A nanobody against a putative pyridoxamine 5'-phosphate oxidase domain

The starting design is a nanobody whose three binding loops, CDR1 to CDR3, sit across a helix and a neighbouring strand of its target, a pyridoxamine 5'-phosphate oxidase putative domain-containing protein from Actinomycetota. Every structure and binding effect described here is a computer prediction, not a measurement.

Target sequence: MSVRIDPTQVAGAVARRPFAYVITVSSDDGPHVRAVVAQWLGESFVARVGRRTTNNVEETGTATIVWPPLSVGERRHEYDDHTVIADCSAKCRDNGDSHELTAKPKGAVWHRPAK

Starting nanobody: QVQLQESGGGLVQAGGSLRLSCAASGRTSSLRTVGWFRQAPGKEREFVAAVSLRFGRTYYADSVKGRFTISRDNAKNTVFLQMNSLKPEDTAVYYCAGALEYGAVRLAENYDYWGKGTQVTVSS

This is the structural model for those sequences.
């Protein structure tokens, strides 16, 4: 059972979460998962990524970002034991040496803890 | 800033072939993707094909797979669309487009620069 998060509230929901995973897919290779630090800038999360994420975003224009629950000792509030999952529209850019993902949430949930 | 110019359109009988060219000028090193879109009268603009300039990957609409081939000439900043086995439903104005960032290549809104278009007419 998951609880919806308004896309405009995702940044607040994850403000205390130190890292996330970016999941992207392609028709050729299946899902690719990359650990990132996602920073909120304006209307989008920004993260450093690699060539596979960039290639997948070129094909699909999408990314899913998963913030794990806070560590047990850091949980203080009702949803701190939930995973945040956001489905995003995405673009990437490069300057020759690095790749940067920009991901705008379109839908998101507090996903209940695994049992 | 980038300028894009299409050429190679014209009238051809069904089953025939045409080769479109898209010549890029200006700050062409900033381009990451070149795509071809087309628009028939009364219809929405639709994706045809694209090539990633750094990765070399190519993408095609299902309706043109096996008939159209996108390619590039790095030395001349030119992208080509070879169109074989043409059908009357391929009749449209064909637009070349260039993108500065990596995004969904099939979405017209992800492209920053557009040519003025070249007419392709396929008669039965």
């Amino acid at each position: 059972m998951s609880v919806r998060i308004d896309p405009t509230q995702v940044a607040g929901a994850v403000a205390r979460r130190p890292f996330a995973y970016v999941i992207t897919v392609s028709s050729d290779d299946g899902p690719h998962v990359r650990a990132v630090v996602a920073q909120w800038l304006g209307e989008s999360f920004v993260a450093r990524v690699g060539r596979r994420t960039t290639n997948n975003v070129e094909e699909t224009g999408t990314a899913t970002i998963v913030w794990p629950p806070l560590s047990v000792g850091e949980r203080r509030h009702e949803y701190d034991d939930h995973t945040v999952i956001a489905d995003c529209s995405a673009k990437c850019r490069d300057n020759g040496d690095s790749h940067e993902l920009t991901a705008k949430p379109k839908g998101a949930v507090w996903h209940r803890p695994a049992k | 800033q980038v300028q894009l110019q299409e050429s190679g359109g014209g009238l051809v009988q069904a089953g025939g072939s045409l080769r479109l060219s898209c010549a890029a000028s200006g700050r062409t090193s900033s381009l990451r993707t070149v795509g071809w879109f087309r628009q028939a009268p009364g219809k929405e603009r639709e994706f045809v094909a694209a090539v990633s300039l750094r990765f070399g990957r190519t993408y095609y609409a299902d309706s043109v797979k096996g008939r159209f081939t996108i390619s590039r000439d790095n030395a001349k900043n030119t992208v080509f669309l070879q169109m074989n086995s043409l059908k009357p439903e391929d009749t449209a104005v064909y637009y070349c487009a260039g993108a500065l960032e990596y995004g969904a290549v099939r979405l017209a809104e992800n492209y920053d620069y557009w040519g003025k278009g070249t007419q392709v007419t396929v008669s039965s």

Numbering is sequential along each chain and follows no antibody scheme. On the target helix, Glu58 takes hydrogen bonds from the binder's Ser52 and Tyr59 and pairs its backbone with that of binder Val105. The binder's Phe55 rests on target Thr54 and Asn55, while its Arg57 forms a salt bridge with target Glu59. Binder Tyr102 spans helix and strand, bonding to target Cys92 and Asp94. That aspartate also pairs with the binder's Arg32 and Arg54.

The first design swaps Arg32 to Asn in CDR1, with Ser52 to Arg and Arg57 to Leu in CDR2. It is far inferior by the score and cannot be placed reliably on the target. The arginines that paired with target Asp94 and Glu59 are gone, and a long side chain replaces the small one beside target Glu58. Any of these changes could be responsible. The starting design remains the incumbent, the best so far and the basis for the next swaps.

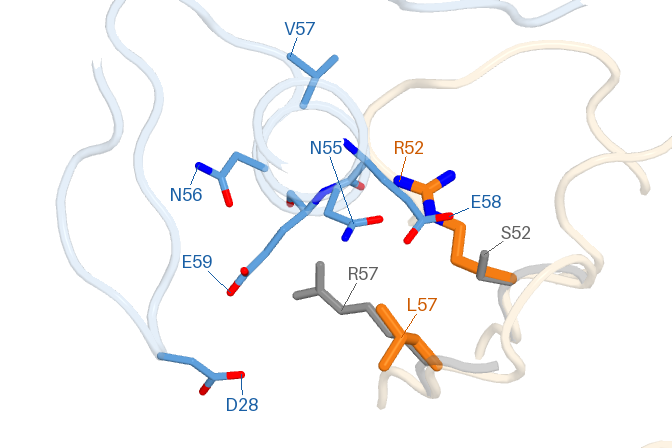
Arg57 to Leu and Ser52 to Arg are laid onto the earlier pose, old side chains gray and new ones orange, with target Asp28 and Asn55 through Glu59 in blue. Each close-up shows one of several predicted models, with close polar atoms joined by dashes; the text counts only contacts that most of the models share.

Next come Phe55 to Trp and Tyr59 to Phe in CDR2, with Gly103 to Leu in CDR3. This design is also far inferior, and its placement is uncertain. It removes the hydroxyl that bonded to target Glu58 and adds bulk at two positions beside the helix. Crowding is plausible, but the effects cannot be separated.

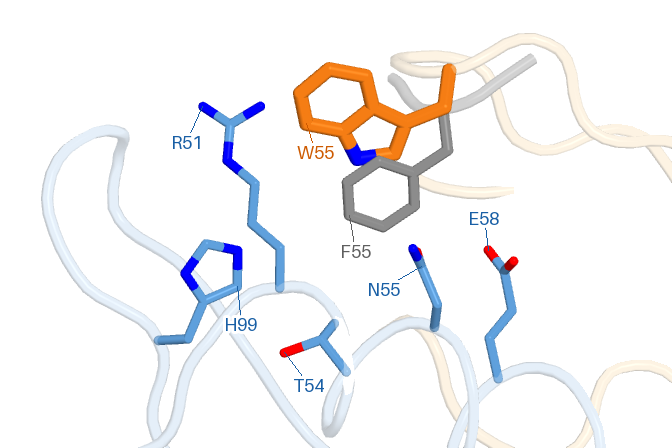
Phe55 to Trp is overlaid on the earlier pose near target Arg51, Thr54, Asn55 and Glu58.

Swapping Leu107 to Ala in CDR3 leaves the score about level. Neither side chain keeps a hold on the target, which probably explains the indifference, although some contacts shift elsewhere. Leucine stays.

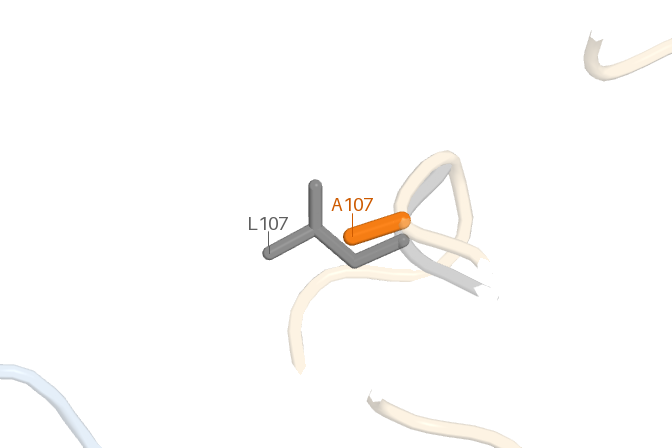
Leu107 to Ala is shown with no target residue close enough to draw.

With Gly103 to Ala in CDR3, the design is superior by the score and becomes the incumbent. Like glycine, alanine only grazes target Val57, Glu58 and Lys91. Elsewhere, binder Glu101 gains a salt bridge to that lysine, and binder Arg57 loses its bond to the backbone of target Asn55. Alanine restricts backbone freedom, so it may steady the loop while adding little bulk.

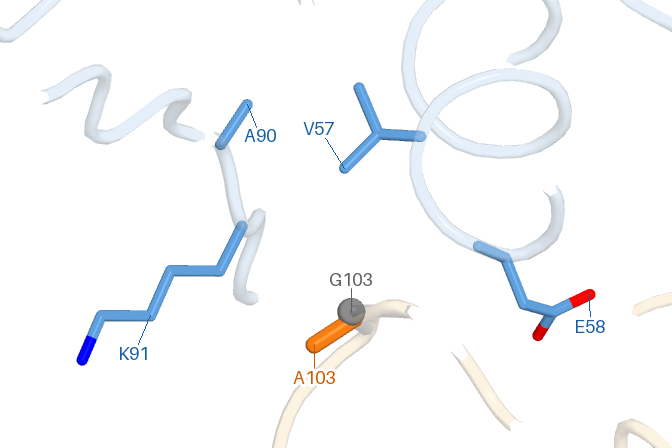
Gly103 to Ala appears beside target Val57, Glu58, Ala90 and Lys91.

Val105 to Ile, further along CDR3, makes no appreciable difference and is not kept. Both residues lie against target Glu58 and make the same backbone hydrogen bond with it, so the extra carbon appears to add nothing.

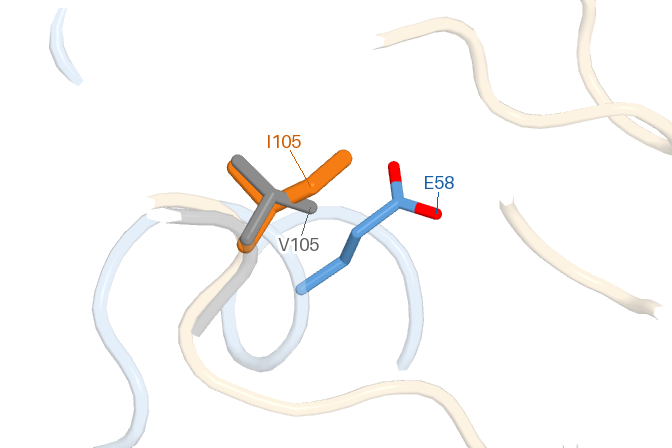
Val105 to Ile is shown at target Glu58.

A design combining Arg57 to Lys with Glu101 to Pro and Tyr102 to Phe in CDR3 is inferior by the score. Lysine keeps the salt bridge to target Glu59 and adds one to target Asp28, but proline gives up the bridge to target Lys91. Phenylalanine preserves most of the ring's packing and the backbone bond to target Cys92, yet lacks the hydrogen bond to target Asp94. Either polar loss could matter, though neither is isolated.

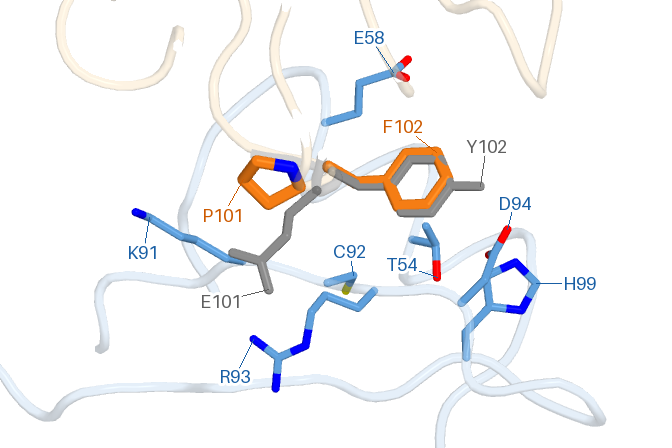
Tyr102 to Phe and Glu101 to Pro are drawn with target Thr54, Glu58 and Lys91 through Asp94.

Ala99 to Pro, Leu100 to Thr and Ala104 to Tyr, all in CDR3, together prove superior and are carried forward. Binder positions 99 and 100 make no lasting target contact before or after. Tyr104 lies across target Glu59, Thr60 and Gly61 at the end of the helix, a region alanine only brushed. Target Glu58 also changes partners, losing binder Tyr59 but gaining a hydrogen bond from binder Thr33 and contact with binder Phe55. The gain could come from new packing, a reshaped loop or both.

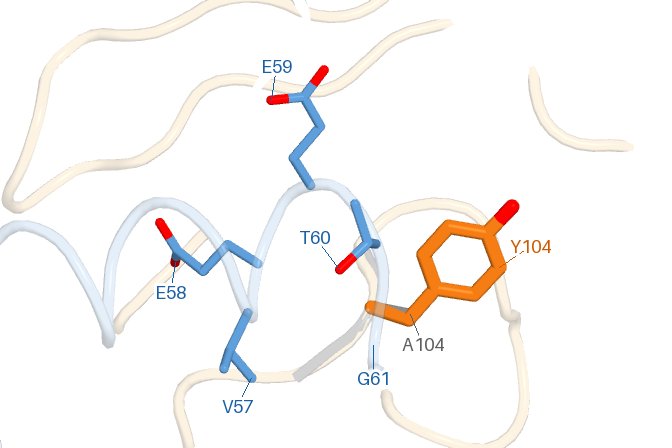
Ala104 to Tyr is shown with target Val57 through Gly61.

The next design swaps Arg54 to Asn in CDR2 and returns Ala103 to Gly and Tyr104 to Ala. By the score it is inferior to the new incumbent. The salt bridge from binder position 54 to target Asp94 disappears, and packing against target Lys91 and the helix end fades to glancing contact. No single swap can be blamed.

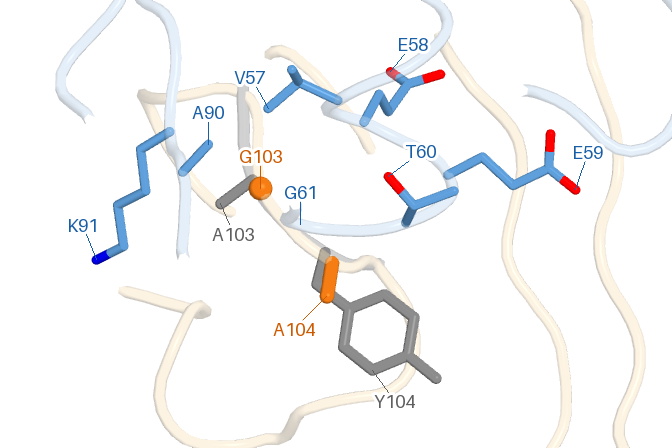
Tyr104 to Ala and Ala103 to Gly appear with target Val57 through Gly61, Ala90 and Lys91.

Arg57 to Leu, now on its own, is far inferior. In the incumbent this arginine hydrogen-bonds to target Ser26 and Ser27 and pairs with target Asp28 and Glu59. Leucine merely leans on target Asn55, and binder Phe55 loses contact with target Glu58. A bulky nonpolar group seems poorly suited to this polar, acidic patch.

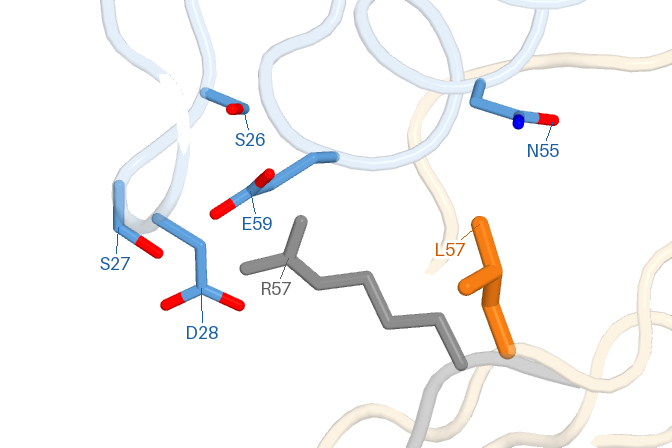
Arg57 to Leu is drawn among target Ser26, Ser27, Asp28, Asn55 and Glu59.

Changing Tyr104 to Asn gives an inferior design. Asparagine touches target Thr60 and bonds to its backbone, but does not cover target Glu59 and Gly61 as the ring did. One possibility is that the new hydrogen bond fails to repay the cost of drawing a polar amide out of water.

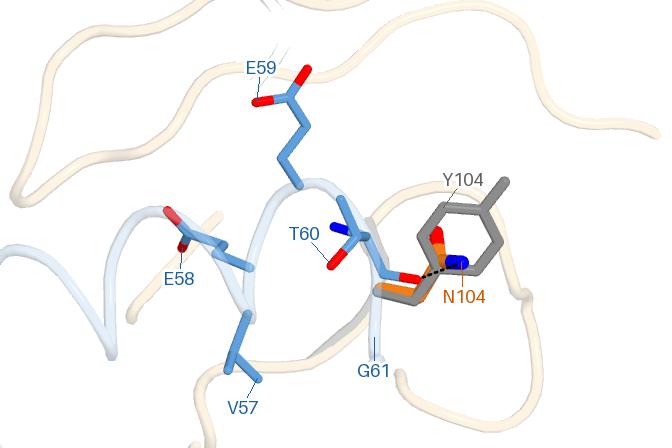
Tyr104 to Asn is shown beside target Val57 through Gly61.

With Arg57 to Tyr, the design is far inferior by the score. Like leucine, tyrosine trades the arginine's polar network for packing on target Asn55. Binder Ser52 and Phe55 also lose their hold on target Glu58, suggesting that the ring disturbs the neighbouring interface.

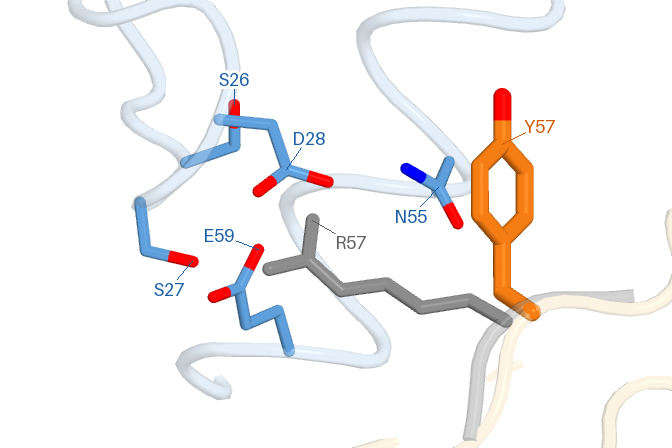
Arg57 to Tyr appears with target Ser26, Ser27, Asp28, Asn55 and Glu59.

Arg57 to Thr comes out about even with the incumbent, which is retained. The salt bridges vanish here too, but threonine hydrogen-bonds to target Asn55, and binder Tyr59 now does likewise. Positive charge therefore seems dispensable at this position if a small polar residue supplies other bonds, as leucine and tyrosine do not.

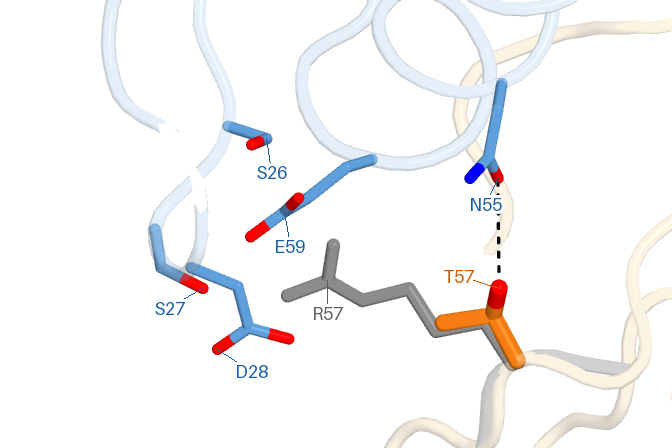
Arg57 to Thr is shown near target Ser26, Ser27, Asp28, Asn55 and Glu59.

The swap of Phe55 to Gly is far inferior. The ring covered Arg51, Thr54, Asn55 and Glu58 along the target helix, whereas glycine maintains no contact. Binder Arg57 also loses its bonds to target Ser26 and Ser27. Even polar side chains offer carbon surfaces to pack against, and the ring probably uses them to seat CDR2.

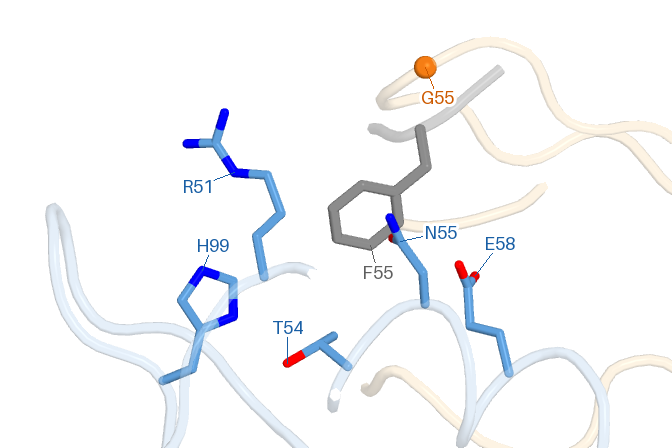
Phe55 to Gly is drawn with target Arg51, Thr54, Asn55 and Glu58.

Arg32 to Asn, Phe55 to Met and Tyr104 to Thr, one swap in each loop, yield a far inferior design. No dependable pose emerges, so new contacts cannot be read. The swaps remove a charged partner of target Asp94 and two rings that lay along the helix, and their shares in the loss are unknown.

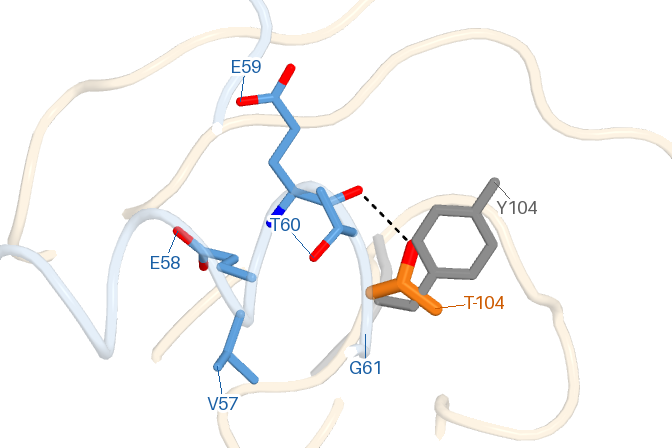
Tyr104 to Thr appears beside target Val57 through Gly61.

Thr33 to Ala in CDR1 is superior by the score and joins the incumbent. Threonine's hydrogen bond to target Glu58 gives way to a faint touch, and binder Arg54 loses its salt bridge to target Asp94. These contacts do not explain the gain.

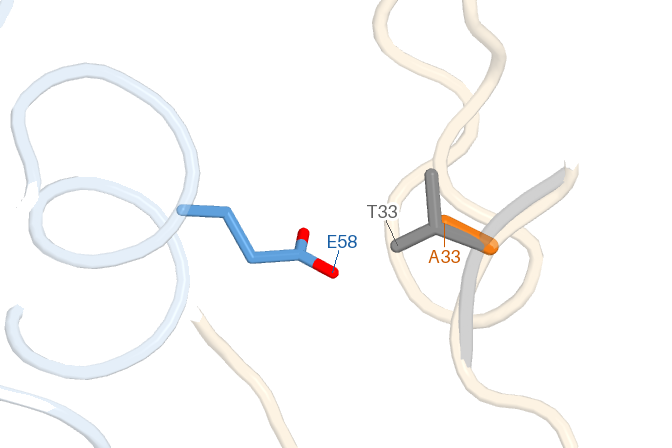
Thr33 to Ala is shown next to target Glu58.

On this background, Ser52 to Asn is far inferior. Asparagine still hydrogen-bonds to target Glu58 and now presses against it, and binder Tyr59 regains its bond there. However, the binder's Phe55 and Tyr102 both lose their packing on that glutamate. The larger side chain may wedge into a space that suits serine, at the expense of the rings.

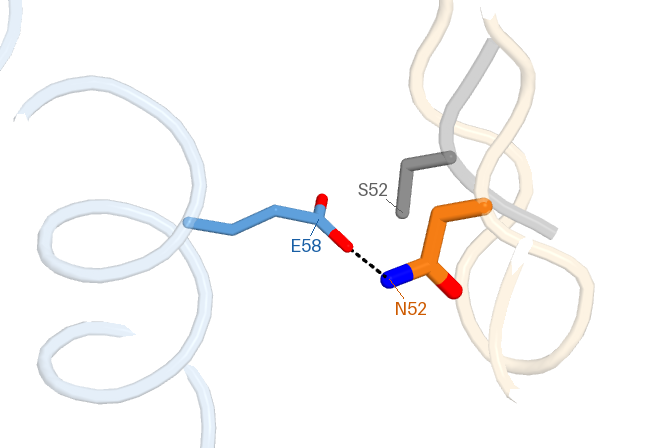
Ser52 to Asn is drawn at target Glu58.

Tyr104 to Ala, made alone, scores about the same as the incumbent, so tyrosine stays. Alanine only skims target Val57 through Gly61, and binder Phe55 slips off target Glu58. The tyrosine's packing thus appears dispensable in this background, a caution against crediting it alone for the gain that accompanied its arrival.

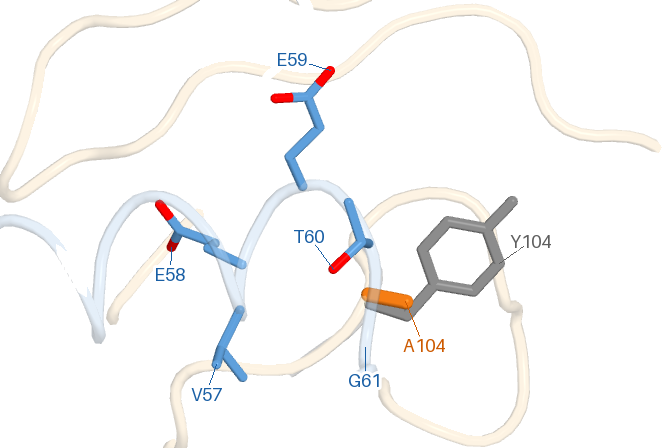
Tyr104 to Ala is shown with target Val57 through Gly61.

Swapping Phe55 to Pro leaves the design far inferior by the score. Broad contact with the target helix shrinks to a light touch on its Asn55. Flexible glycine and rigid proline both fare badly here, which points to the missing ring as the likely common cause.

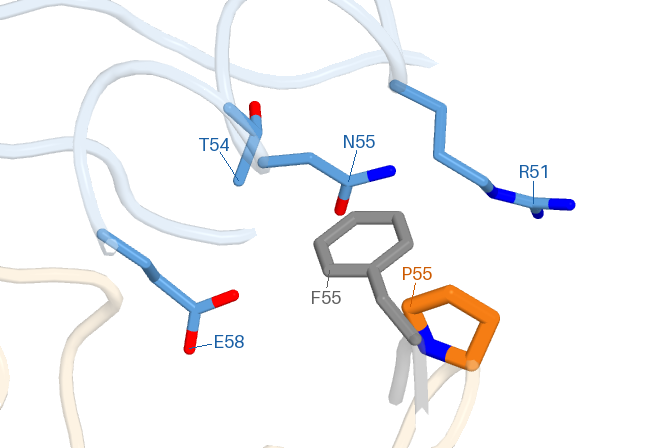
Phe55 to Pro appears with target Arg51, Thr54, Asn55 and Glu58.

The best design overall carries Thr33 to Ala, Ala99 to Pro, Leu100 to Thr, Gly103 to Ala and Ala104 to Tyr. It is far superior to the starting design by the score, and its interface is predicted with confidence.

Final nanobody: QVQLQESGGGLVQAGGSLRLSCAASGRTSSLRAVGWFRQAPGKEREFVAAVSLRFGRTYYADSVKGRFTISRDNAKNTVFLQMNSLKPEDTAVYYCAGPTEYAYVRLAENYDYWGKGTQVTVSS

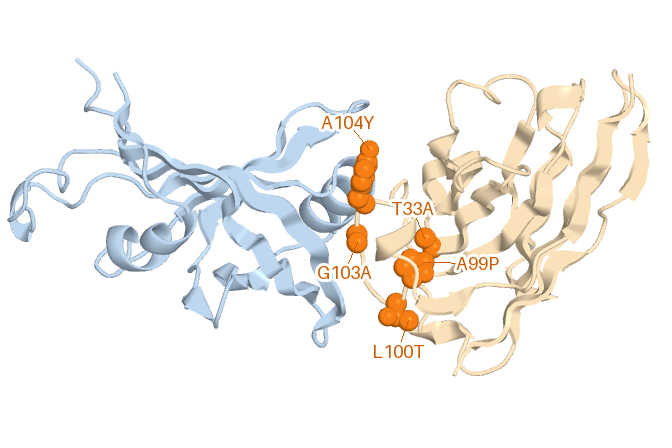
The whole final complex shows the target in pale blue and the binder in pale orange, with side chains that differ from the start as orange spheres.

For this target, the predictions favor a binder that surrounds Glu58 on the helix with aromatic rings and small side chains. In CDR2, that means phenylalanine at 55, a compact serine at 52 and, at 57, either arginine to pair with target Asp28 and Glu59 or threonine to bond with target Asn55. In CDR3, Tyr102 links the helix to target Cys92 and Asp94, and valine or isoleucine at 105 supplies a backbone bond. Binder Arg32 keeps its salt bridge to target Asp94, although neither it nor Tyr102 is tested alone.

The predictions also favor alanine at binder positions 33 and 103, and Pro99, Thr100 and Tyr104 as a group, with alanine an acceptable alternative at 104 in the final design. They disfavor glycine or proline at 55, enlargement at 52, leucine or tyrosine at 57, and asparagine at 104. An added hydrogen bond is by itself a poor guide to stronger predicted binding on this surface.